# Recognizing a desulfoferrodoxin domain with a helical minibinder

A surface that mixes exposed hydrophobic groups with charges of both signs poses a chemical problem: a partner must cover the former without burying the latter unpaired. Such a site, built from loops and strands of a desulfoferrodoxin ferrous iron-binding domain-containing protein from Candidatus Falkowbacteria, was the target of a 94-residue minibinder. All complexes were modeled, and the outcomes were predicted from them rather than measured.

Target sequence: MEPQKMKDIFNPNDLEKKHTPVIERLGGDKVLVRVGIIPHVMEEAHYIESIELYCNKALIEKKGLKSGMPAEAEFTVVELKEEDVLMARETCNLHGYWESI

Starting binder: NEEEEEKEEKLYIIFLLQVLLQLVRRIMRDTDNREEIKEKARKIILKAFKKFGFSELAIKYARKILKALENEDFKEAIKAIKKIIKEVEEELKQ

This is the structural model for those sequences.
């Protein structure tokens, strides 16, 4: 299944704003992934089911989420280097599979 | 509401700066496409500052990032971008 991705970073629509994962390096080996640019709802009928983190194209971890939790997940990337390229994906129960920029 | 719109604008600015960080990191790992990625990074800087105005602080950081990219000092570019992100994040807390 191919993930959806924001088409134009200078003119995102509402769906893209709420579903595009945003990756923040917290320092050291800690990484936060938030969904999305604008926080996604986490309701019983509409929520983010999981967040995946990749480092240099290799899957680090997939974390499941439940309604009521914040739409985010923290990861540890062993020996994370400044030049490492991170990518995140998330699955929404209503709006499908999305990938970060 | 004006307060919510300002918050969303700052979140979007942070997003664009994170995309800029991502591009600089890709340059560090992918030398084959370096010039293409550098041009995309310059475009992000210019469009972001055109859209959000040219405060003296914004101009200072834009110049630092552009100069660092021109000199291929990617660690300095990342440092400057991280400073802007931190300042916008502090504004969100106020």
């Amino acid at each position: 299944m191919e993930p959806q991705k924001m088409k134009d970073i200078f003119n995102p629509n509402d769906l893209e704003k709420k579903h595009t994962p945003v990756i923040e390096r917290l320092g050291g080996d800690k990484v936060l992934v938030r969904v999305g640019i604008i926080p996604h709802v986490m309701e019983e009928a509409h929520y983010i089911e999981s967040i995946e983190l990749y480092c240099n194209k290799a899957l680090i971890e997939k974390k499941g989420l439940k309604s009521g939790m914040p739409a985010e997940a923290e990861f540890t990337v062993v020996e994370l280097k400044e030049e490492d390229v991170l990518m995140a994906r998330e699955t929404c129960n209503l709006h499908g599979y999305w990938e970060s920029i | 509401n004006e307060e919510e719109e300002e918050k969303e604008e700052k979140l979007y600015i942070i997003f664009l700066l994170q995309v800029l960080l991502q591009l600089v990191r890709r340059i560090m790992r992918d030398t084959d496409n370096r010039e293409e990625i550098k041009e995309k990074a310059r475009k992000i800087i210019l469009k972001a500052f055109k859209k959000f105005g040219f405060s003296e602080l914004a101009i200072k950081y834009a110049r630092k990032i552009l100069k660092a990219l021109e000199n291929e000092d990617f660690k300095e570019a990342i440092k400057a971008i991280k400073k802007i992100i931190k300042e916008v994040e502090e504004e969100l807390k106020q």

Each trial altered the working design, the best binder up to that point. Residues belong to the binder unless assigned to the target.

## Helix 1 across the site

Trial 1 made the replacements Q22N+K40E+K47E. Gln22 on helix 1 had hydrogen-bonded to the backbone of target Leu86 and Ile101. On helix 2, Lys47 had rested against target Phe10, while Lys40 had no steady partner. The variant matched the starting design in silico. The shorter Asn22 only grazed the target and Glu47 kept its packing, suggesting that those hydrogen bonds were dispensable.

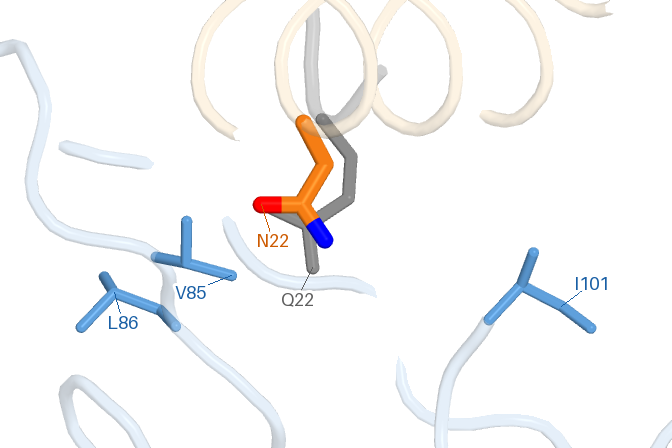
Q22N is shown with the old side chain in gray, the new one in orange, and target Val85, Leu86 and Ile101 in blue. Here and below, any dashes link polar atoms that lie close in one sampled model; the discussion ignores those that don't recur across predictions.

Trial 2 combined E8V+R25Y+R29Q+E89K. Glu8 had touched target Ile38, Arg25 and Arg29 had paired with target Glu82 and Asp84 respectively, and Glu89 on helix 4 had faced the like charge of target Glu24. This combination underperformed in silico. Lys89 formed a salt bridge with target Glu24, but both arginine bridges vanished, as did one from Lys82 to target Glu82. The losses may have outweighed the gain.

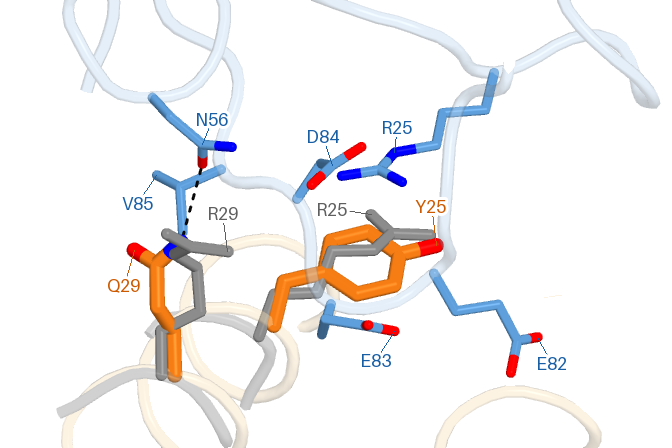
R25Y+R29Q is shown beside target Arg25, Asn56, Glu82 and Asp84.

In trial 3, F15H+Q22M+R25K+E89R revisited three polar positions and replaced Phe15, which had nestled among target Met6, Ile9, Ile37 and Ile101. It underperformed severely in silico. No reliable arrangement of the complex emerged, so a mismatch between polar histidine and this hydrophobic patch remained a conjecture.

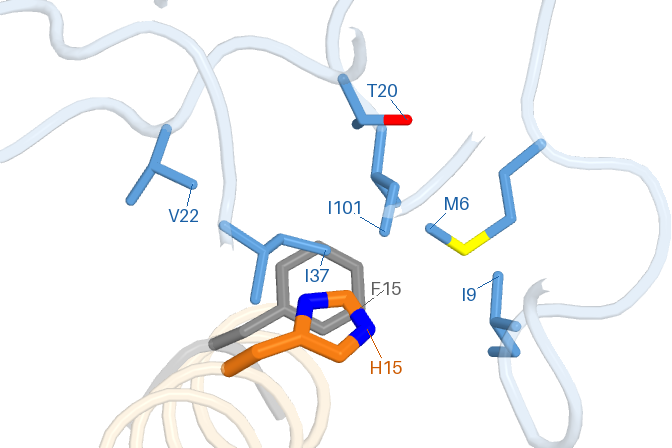
F15H appears among target Met6, Ile9, Ile37 and Ile101.

Trial 4 introduced R25H+R29A+E89R. Besides their salt bridges, binder Arg25 had lain close to the target's own Arg25, and Arg29 had hydrogen-bonded to target Asn56. Glu89 still faced target Glu24. The variant outperformed the start in silico and became the working design. His25 hydrogen-bonded to target Arg25 and the backbone of target Glu82, Ala29 made only glancing contact, and Arg89 paired with target Glu24, although near target Arg34. Relieving the two original repulsions plausibly helped, but no replacement was tested alone.

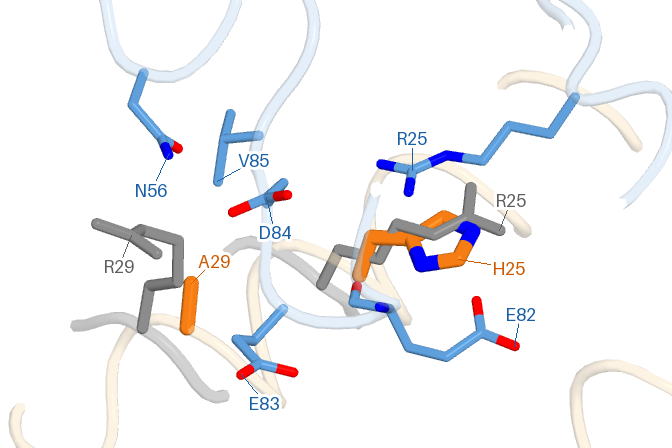
R25H+R29A is drawn with target Arg25, Glu82, Glu83 and Val85.

## The target's loops and the patch between them

Trial 5 tested L11Y+R26I+K47T+K51Q. Leu11 had skimmed target Ile37 and Pro39, Arg26 had touched target Val85 and bonded to the backbone of target Ile101, and both lysines had bordered target Phe10. In silico, it underperformed the working design. Tyr11 reached target Pro39, but Ile26 could not supply a side-chain hydrogen bond, and Phe15 lost a contact with target Val22. The new packing apparently offered too little in return.

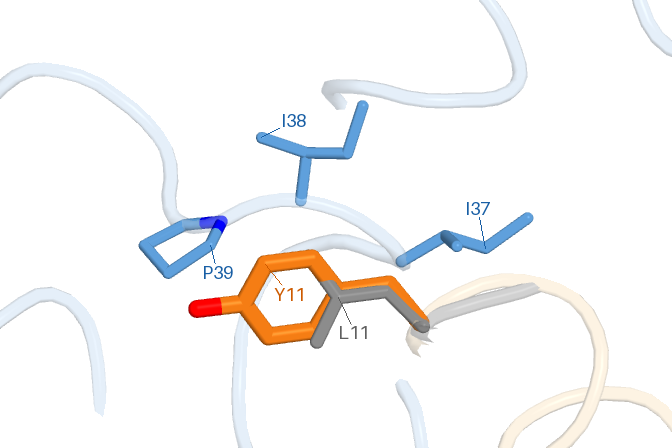
L11Y is shown near target Ile37, Ile38 and Pro39.

Trial 6 applied E8K+L16T+Q22A+R89Q. Leu16 had covered target Ile9 and Phe10, while the other three held the contacts already described. The result was essentially level in silico, and nothing was carried forward. Thr16 retained only target Phe10, which Ala48 now also touched. The bonds from position 22 and the salt bridge from position 89 disappeared, so neither seemed essential in this setting.

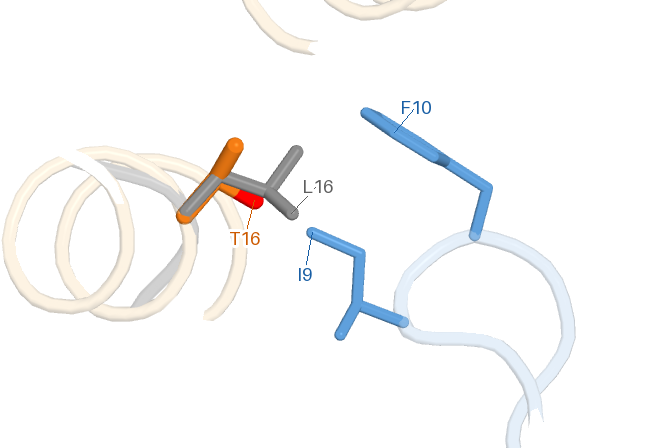
L16T is shown with target Ile9 and Phe10.

Trial 7 brought F15I+Q18H+R26F. Phe15 had occupied the hydrophobic patch, Gln18 had lain across target Val22 and Glu24, and Arg26 had reached target Val85 and Ile101. The design underperformed by a wide margin in silico. Ile15 touched target Pro12 but lost target Val22 and Ile101, while His18 and Phe26 also shed contacts. A smaller, branched residue at position 15 probably covered the patch poorly.

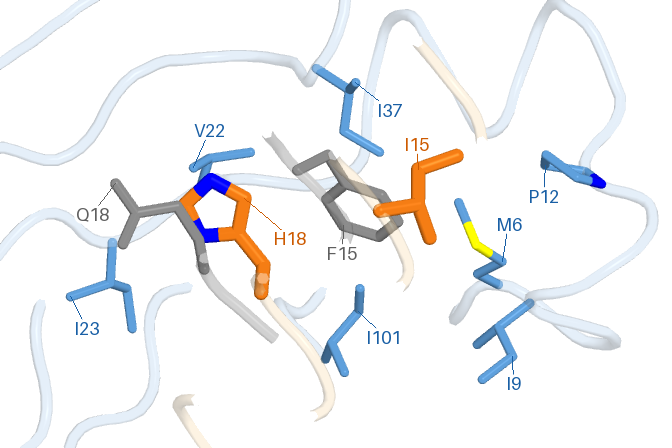
F15I+Q18H appears with target Met6, Ile9, Val22, Ile37 and Ile101.

Trial 8 comprised Y12N+Q22K+I84A. Tyr12 had leaned on target Pro12 and bonded to the backbone of target Ile9, Gln22 had held its backbone bonds, and Ile84 had no lasting contact. It underperformed in silico. Lys22 preserved glutamine's bonds, whereas Asn12 merely brushed target Ile37, pointing to lost reach at position 12 as one possible cause.

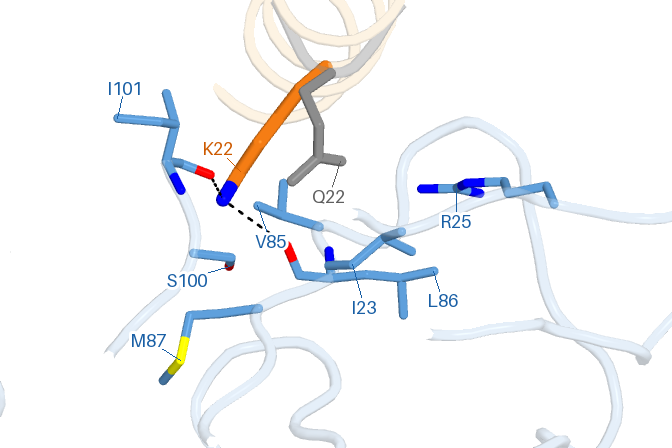
Q22K is drawn beside target Val85, Leu86 and Ile101.

Trial 9, Y12R+K47R+K51R+K75R, replaced the same tyrosine, the two lysines near target Phe10, and Lys75, which lacked a steady partner. In silico it roughly tied with the working design and was not retained. Arg12 and Arg51 bonded to the backbone of target Phe10, and Arg51 also to target Asn11. These bonds may have offset the lost ring and the approach of Arg12 to positively charged target Lys17.

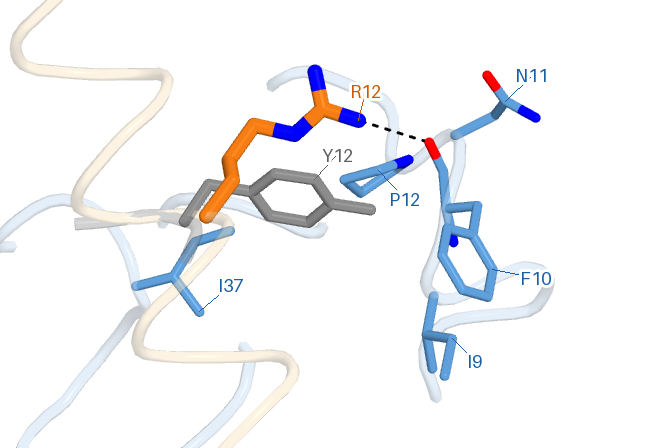
Y12R is shown along target Ile9, Phe10, Asn11 and Pro12.

Trial 10 made E8W+R26H+A29V. Glu8 had touched target Ile38, Arg26 had bonded to target Ile101, and Ala29 had grazed target Glu83 and Val85. The variant underperformed in silico. Trp8 spread over target Pro12, Lys17, Ile37 and Ile38, but His26 lost the backbone bond, and Val29 met target Glu83 as Met28 left it. Disruption at this end of the helix may have outweighed tryptophan's added coverage.

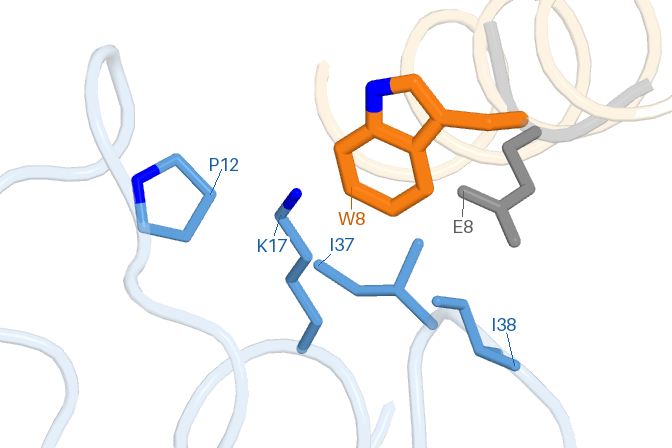
E8W appears among target Pro12, Lys17, Ile37 and Ile38.

## The strand carrying target Arg25

Trial 11 combined Q18N+H25R+F49Y. Gln18 had packed against target Val22 and Glu24, His25 had bonded to target Arg25, and Phe49 had no steady target contact. This set underperformed in silico. Asn18 scarcely reached the strand, and the restored arginine regained its bridge to target Glu82 while again confronting target Arg25. Both lost packing and renewed repulsion could have contributed.

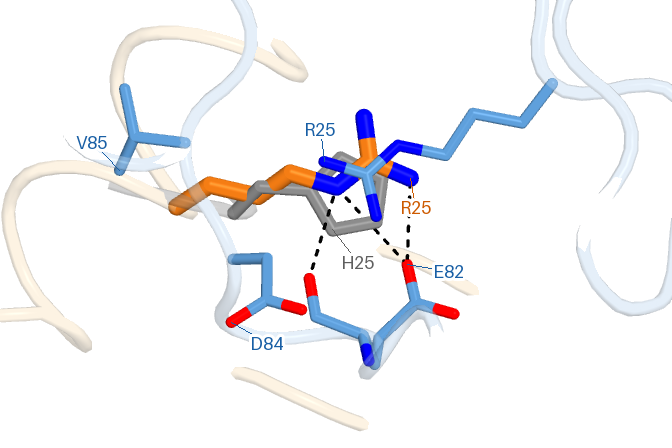
Binder replacement H25R is shown with target Arg25, Glu82, Asp84 and Val85.

Trial 12, F15Q+Q22E+I78L, altered the ring on the hydrophobic patch, the backbone-bonding Gln22, and Ile78 at the fringe of target Glu82. It underperformed heavily in silico. Glu22 paired with target Arg25, but Gln15 gave up target Met6, Ile9 and Ile101. Every loss of Phe15 had accompanied a large decline, implicating the ring without isolating it.

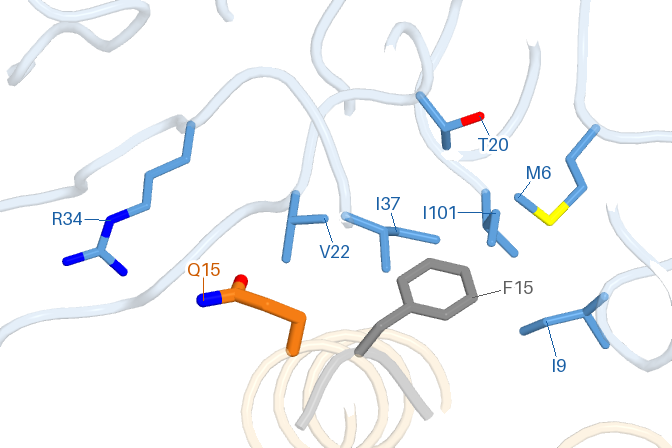
F15Q is drawn among target Met6, Ile9, Val22, Ile37 and Ile101.

Trial 13 introduced L21E+Q22Y+K40E+I85V. Of the old residues, only Gln22 had engaged the target steadily, through the backbone of target Leu86 and Ile101. The variant outperformed the working design in silico, and all four replacements were carried forward. Tyr22 lay against target Ile101 and Glu21 lightly touched target Arg25. Elsewhere, Leu11 gained target Ile38 and Lys82 bonded to the backbone of target Arg25, while Arg26 lost its backbone bond. Aromatic packing may have suited the target's isoleucine, though the credit could not be divided.

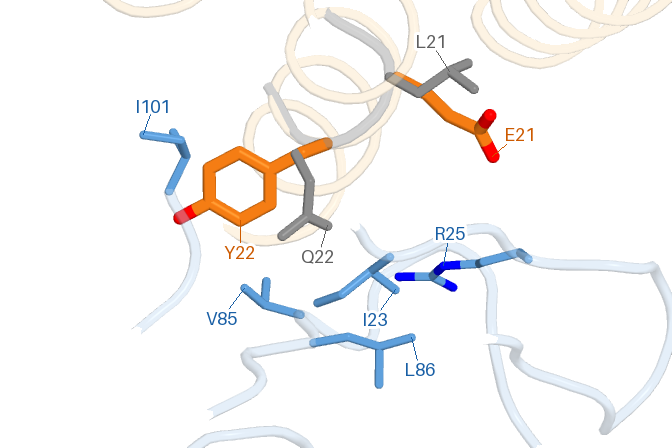
Q22Y+L21E is shown beside target Ile23, Arg25, Leu86 and Ile101.

## The acidic loop and the hydrophobic rim

Trial 14 tested E8K+V19I+A29Y+R89L. The old residues had contacted target Ile38, Ile101, Glu83 and Glu24, respectively. In silico, the variant greatly underperformed. Ile19 added target Ile9 and Tyr29 added target Glu82, but Leu89 found no partner, and Leu11, Tyr12 and Gln18 each lost packing. Added bulk may have unsettled the seating of helix 1.

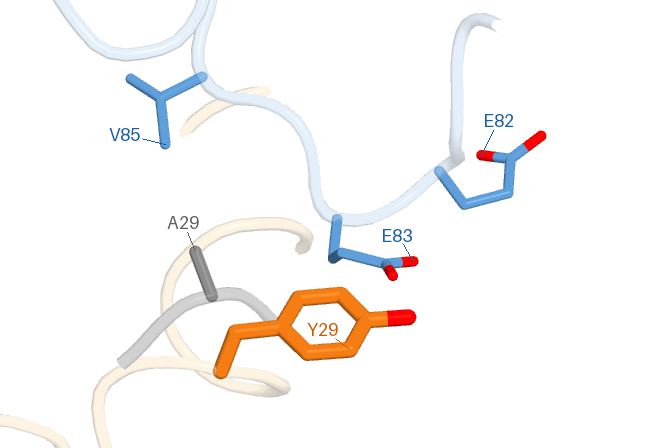
A29Y appears with target Glu82, Glu83 and Val85.

Trial 15 applied L16F+V19A+Y22A. Leu16 had covered target Ile9 and Phe10, while Val19 and Tyr22 had shared target Ile101. The design underperformed in silico. Phe16 kept leucine's partners, but neither alanine held a steady contact, making reduced cover of target Ile101 a likely cost.

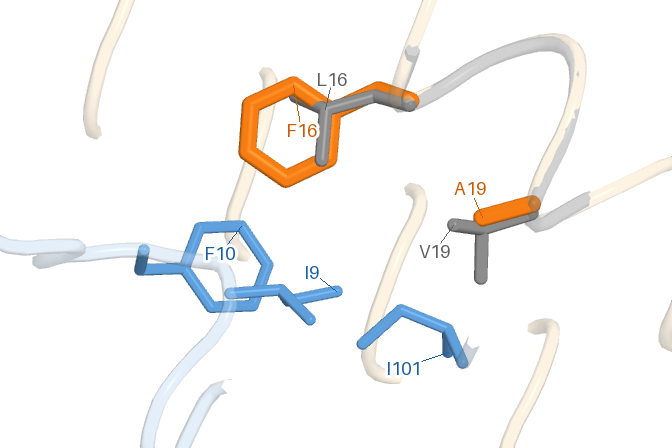
L16F+V19A is shown with target Ile9, Phe10 and Ile101.

Trial 16 made L11V+A29M+K47R+R89F, at positions that had touched target Ile38, Glu83, Phe10 and Glu24, respectively. It underperformed sharply in silico. Val11 shifted to target Ile37, Met29 moved to target Asn56 and Val85, and Phe89 lost the salt bridge. Since trial 6 had tolerated losing that bridge, bulk at position 29 or a stranded hydrophobic group at 89 seemed likelier explanations.

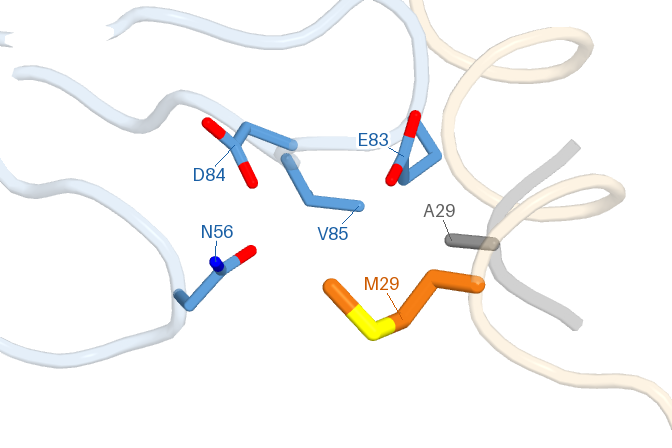
A29M is drawn near target Asn56, Glu83, Asp84 and Val85.

## The interface as a whole

The best design came from trial 13 and carried L21E+Q22Y+R25H+R29A+K40E+I85V+E89R. It outperformed the start in silico, with a confidently modeled interface.

Final binder: NEEEEEKEEKLYIIFLLQVLEYLVHRIMADTDNREEIKEEARKIILKAFKKFGFSELAIKYARKILKALENEDFKEAIKAIKKIVKEVREELKQ

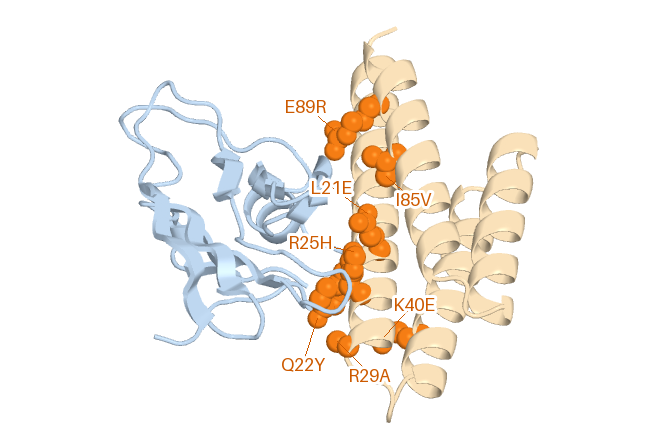
The final complex is shown with the target in pale blue, the binder in pale orange, and side chains that differ from the start as orange spheres.

Although replacements always came in groups, the predictions consistently favored a hydrophobic center on helix 1, with Phe15 spanning target Met6, Ile9, Ile37 and Ile101. Around it, the preferred design placed Val19 and Tyr22 on target Ile101, Gln18 across target Val22 and Glu24, and Arg26 on target Val85. Position 12 appeared to need a side chain long enough to hydrogen-bond to the target's loop backbone.

At the charged edge, the predictions favored histidine at position 25, a small residue at 29, and arginine at 89, where glutamine was also tolerated. They disfavored combinations that removed Phe15, enlarged Ala29, made position 89 hydrophobic, or returned a positive charge to position 25 opposite the target's Arg25.